The target is an N-acetyltransferase domain-containing protein.

Target sequence: MKTYEFKHNIPTLEEYKYLCDSVGWSNYMNFEVAETSLKNSIHCITVKDNEQIIGMGRIVGDGSIYFYIQDIVVHPEYQKHGIGKEIMHRLVAYLHENAPDKAFVGLFASQDKESFYEKFDFKDYSPNMTGMFTVISK

Starting nanobody, numbered sequentially along its chain: QVQLQESGGGLVQAGGSLRLSCAASGNISSIGSMGWYRQAPGKEREFVAGIGEVYFELADSVKGRFTISRDNAKNTVYLQMNSLKPEDTAVYYCAATDYTYRKTYWGQGTQVTVSS

All structures and binding changes here are computed predictions, not measurements.

## Trial 1: T100V

The T100V variant looks like a much better binder in the prediction. Neither side chain at this CDR3 position holds a steady target contact. Elsewhere, binder V54 shifts from target G82 to I83, and binder E57 loses its salt bridge to target R90. These changes do not explain the gain. T100V joins the baseline.

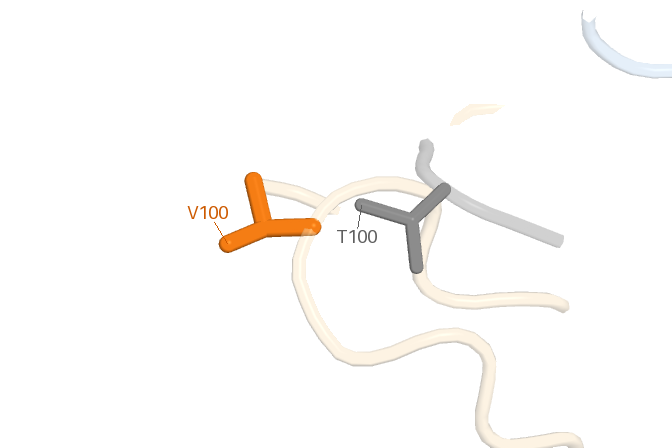
T100V, with the old binder laid onto the new pose: the old side chain is gray, the new one orange, and no target residue (blue in later views) is near enough to draw. The close-ups each come from a single predicted structure, whose polar contacts are dashed; a bond that most other predictions lack is treated as absent in the text.

## Trial 2: E53S

Set against the baseline, E53S has far inferior predicted binding. In CDR2, E53 only grazes target M1, K2 and T3. The serine variant cannot be placed reliably, so its contacts are unknown. The lost negative charge may matter, but that is an inference.

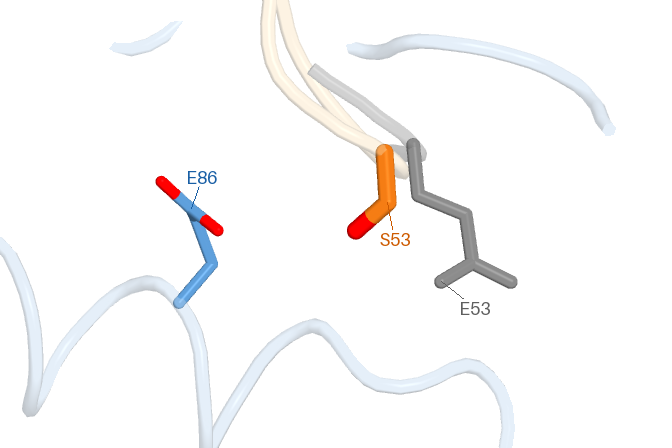
E53S laid onto the earlier design's pose, with target E86.

## Trial 3: R102Y

R102Y is flagged for a possible large affinity gain. In CDR3, R102 lies against target H96 and forms a salt bridge with D121. Tyrosine gives up that bridge, but covers target H89, V92, A93 and H96 and hydrogen-bonds to H89. A flat ring probably suits this partly nonpolar helix face better than a flexible, charged chain. R102Y is carried forward.

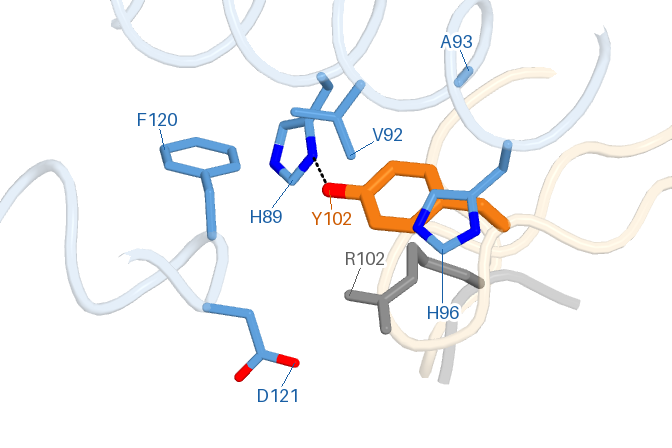
R102Y with target H89, V92, A93, H96, F120 and D121.

## Trial 4: Y55V

Were the binder to take on Y55V, the expected result would be a large loss of binding. CDR2's Y55 rests against target F6, E86 and R90, hydrogen-bonding to R90. Valine keeps F6 and E86 but loses R90, and binder Y99 loses its packing against target E86. The ring likely fills a space between target strand and helix that valine cannot.

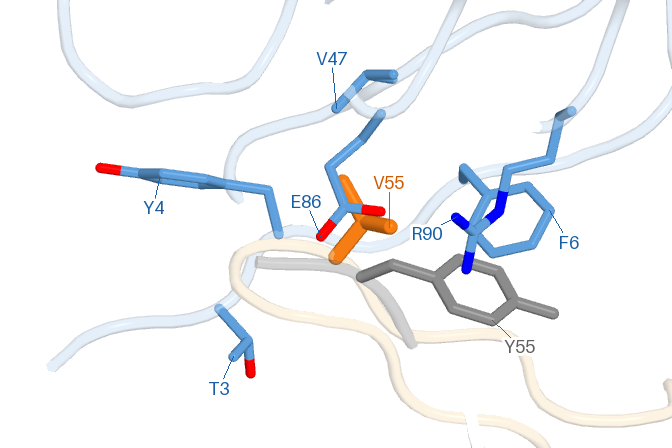
Y55V with target F6, E86, R90 and nearby residues.

## Trial 5: E53D

E53D leaves predicted binding essentially unchanged. Both acids touch target M1. Aspartate is shorter but keeps the charge that serine removed, suggesting that charge matters more here than reach. The baseline retains E53.

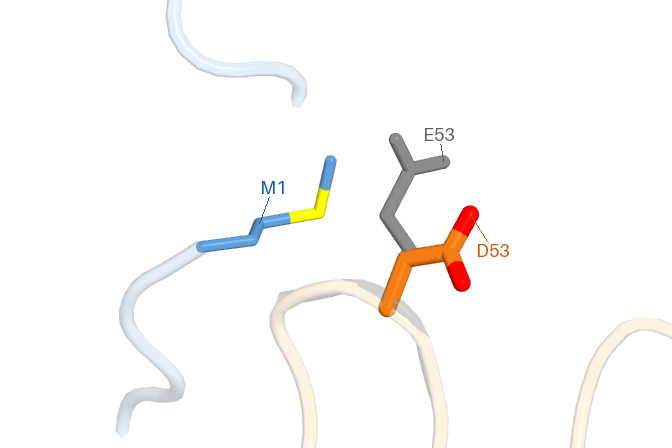
E53D beside target M1.

## Trial 6: Y99D

Predicted affinity following Y99D turns out much lower. CDR3's Y99 lies against target E86 and H89 and hydrogen-bonds to E86. Aspartate keeps only H89. Losing the ring and its hydroxyl donor, while adding negative charge near an acidic residue, plausibly accounts for the drop.

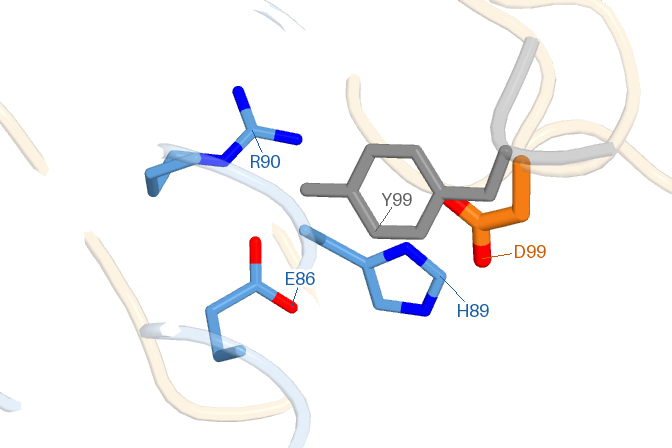
Y99D with target E86, H89 and R90.

## Trial 7: E57R

The E57R variant looks like a far worse binder in the model. In CDR2, E57 touches target F6; with arginine, no dependable binding arrangement emerges. Target R90, an earlier salt-bridge partner of E57, may make a positive charge unwelcome, though no modelled contact confirms this.

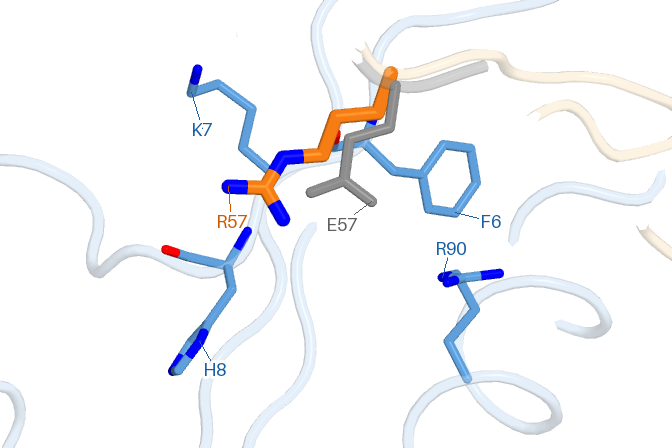
E57R laid onto the earlier design's pose, with target F6, K7, H8 and R90.

## Trial 8: Y99E

Compared with the baseline, Y99E has far inferior computed binding. Glutamate still touches target H89, but replaces tyrosine's packing and hydrogen bond at target E86 with a close approach of like charges. The longer acid does not rescue what aspartate lost, and repulsion probably adds to the cost.

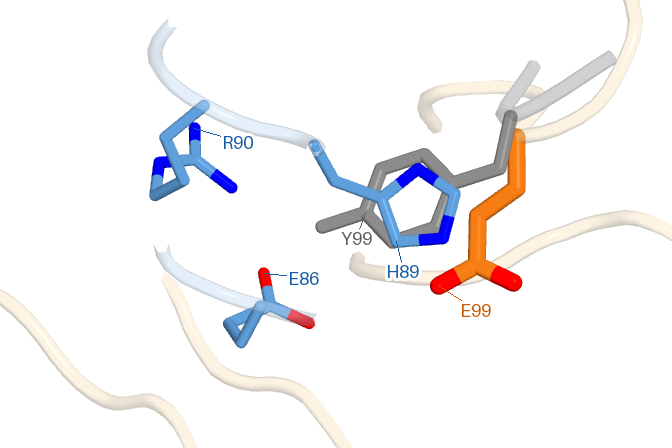
Y99E with target E86, H89 and R90.

## Trial 9: Y55T

Y55T is flagged for a possible large affinity loss. Threonine keeps contact with target F6 and E86 and hydrogen-bonds to E86 and R90, while binder E53 gains a salt bridge to target K85. However, the packing against R90 disappears, and binder Y99 loses its hold on target E86. Extra polar contacts apparently cannot replace the tyrosine ring's fit.

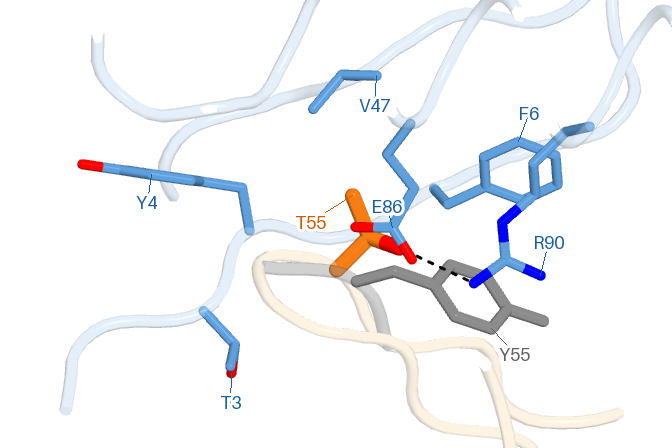
Y55T with target F6, E86, R90 and nearby residues.

## Trial 10: L58S

With L58S, the binder would be expected to bind about as before. Neither leucine nor serine at this CDR2 position makes a lasting target contact, which fits the tolerance for such different chemistry. L58 stays in the baseline.

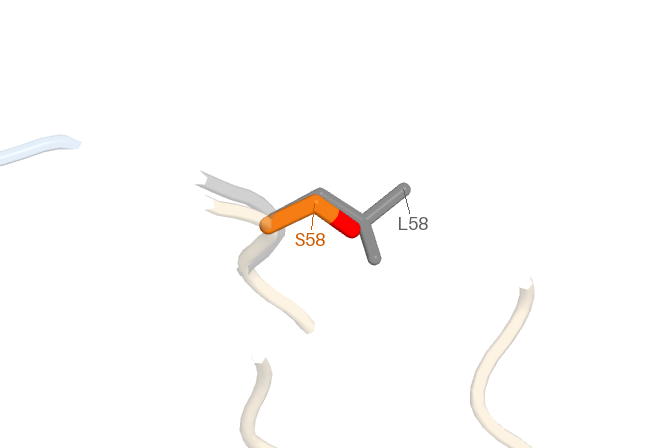
L58S, with no target residue near enough to draw.

## Trial 11: T97L

T97L strengthens predicted binding. In CDR3, T97 has no steady partner, whereas the longer, nonpolar leucine reaches target A93. Binder S33 and Y99 also gain hydrogen bonds to target R90, and binder V54 now touches target M1. The benefit may come from covering the small alanine, from these neighbouring adjustments, or both. T97L joins the baseline.

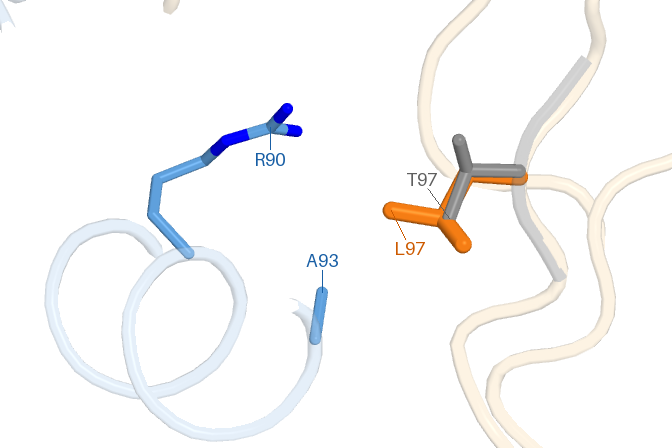
T97L with target R90 and A93.

## Trial 12: E57T

Computed affinity after E57T turns out much lower. Threonine trades glutamate's packing against target F6 for a hydrogen bond to that residue's backbone, and binder Y102 loses its packing against target H89. Since neutral threonine and positive arginine both fare badly, glutamate's charge or shape seems important, beyond simply avoiding repulsion.

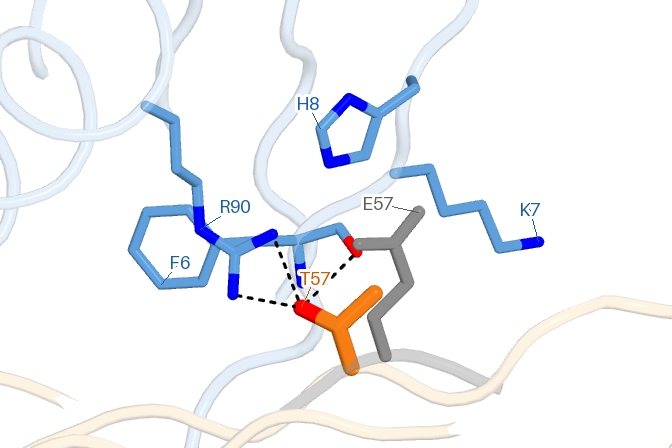
E57T with target F6, K7, H8 and R90.

## Trial 13: E53L

The E53L variant is predicted to be a worse binder than the baseline. Leucine touches target M1 just as glutamate does, so the contacts do not explain the loss. With aspartate tolerated and both uncharged replacements unfavorable, a preference for negative charge is the simplest reading.

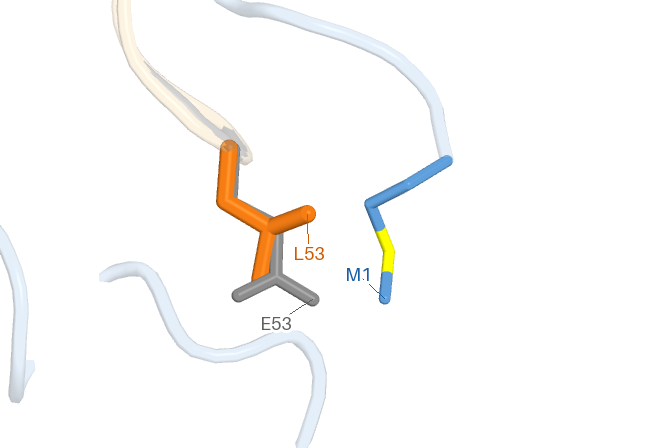
E53L beside target M1.

## Trial 14: Y99H

Against the baseline, Y99H shows inferior predicted binding. Histidine keeps tyrosine's packing against target H89 and its hydrogen bond to R90, and adds one to H89, but loses contact with E86. The penalty is milder than the acids incurred on an earlier baseline. All three replacements give up the favorable E86 contacts, suggesting that these matter.

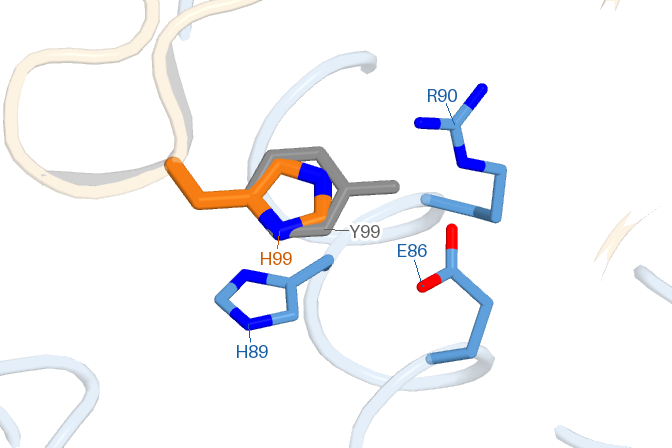
Y99H with target E86, H89 and R90.

## Trial 15: Y55W

Y55W is flagged for a possible large drop in affinity. Like tyrosine, tryptophan lies against target F6, E86 and R90, and it adds a hydrogen bond to E86. Binder E57 regains its salt bridge to target R90, but binder S33 and Y99 lose their hydrogen bonds to it, and binder V54 leaves target M1. The bulkier ring probably disturbs its neighbours, so size appears constrained in both directions.

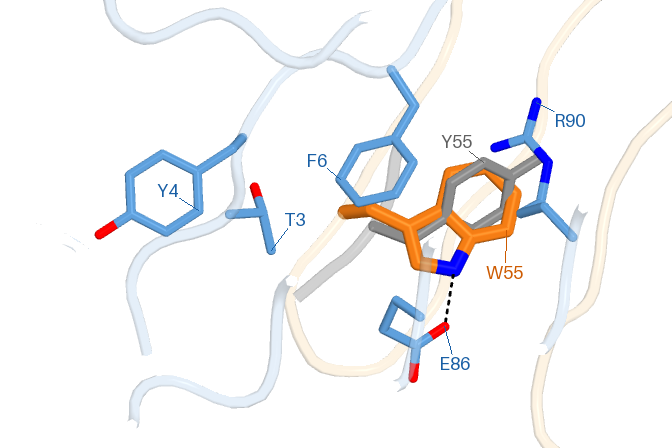
Y55W with target T3, Y4, F6, E86 and R90.

## What the target wants

The best design overall is T97L/T100V/R102Y, predicted to bind far better than the starting nanobody, with a confidently modelled interface.

Final sequence: QVQLQESGGGLVQAGGSLRLSCAASGNISSIGSMGWYRQAPGKEREFVAGIGEVYFELADSVKGRFTISRDNAKNTVYLQMNSLKPEDTAVYYCAALDYVYYKTYWGQGTQVTVSS

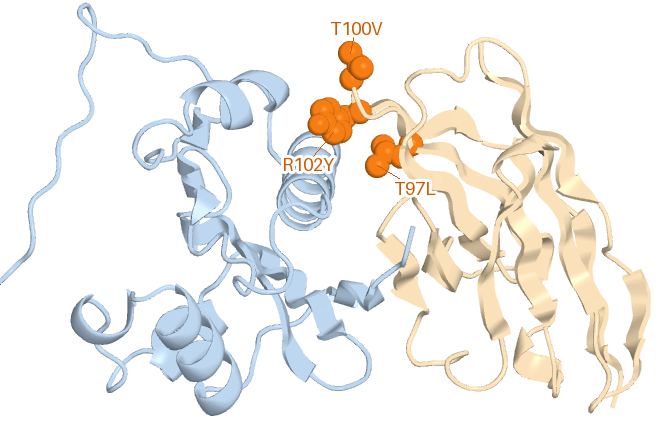
The final complex, with the target pale blue, the binder pale orange and the mutated side chains as orange spheres.

The predictions favor a binder that grips both the target's N-terminal strand and the helix running through E86 to H96. Along the strand, binder V54 and F56 make backbone hydrogen bonds to target Y4, F56 also pairs with F6, and framework D60 and K63 form salt bridges with target K7 and E5, respectively. None of these binder positions was varied.

Between strand and helix, the predictions favor tyrosine at binder position 55, against target F6, E86 and R90. On the helix, they favor tyrosine at 99 for target E86, H89 and R90, nonpolar leucine at 97 for A93, and tyrosine at 102 for H89, V92, A93 and H96. They also prefer an acid at binder position 53, glutamate at 57 and, for unexplained reasons, valine at 100, while 58 tolerates serine.

The changes to avoid, by these predictions, are smaller or bulkier side chains at 55, acids or histidine at 99, and loss of the negative charge at 53 or 57. Added hydrogen bonds do not compensate when a mutation disrupts the surrounding fit.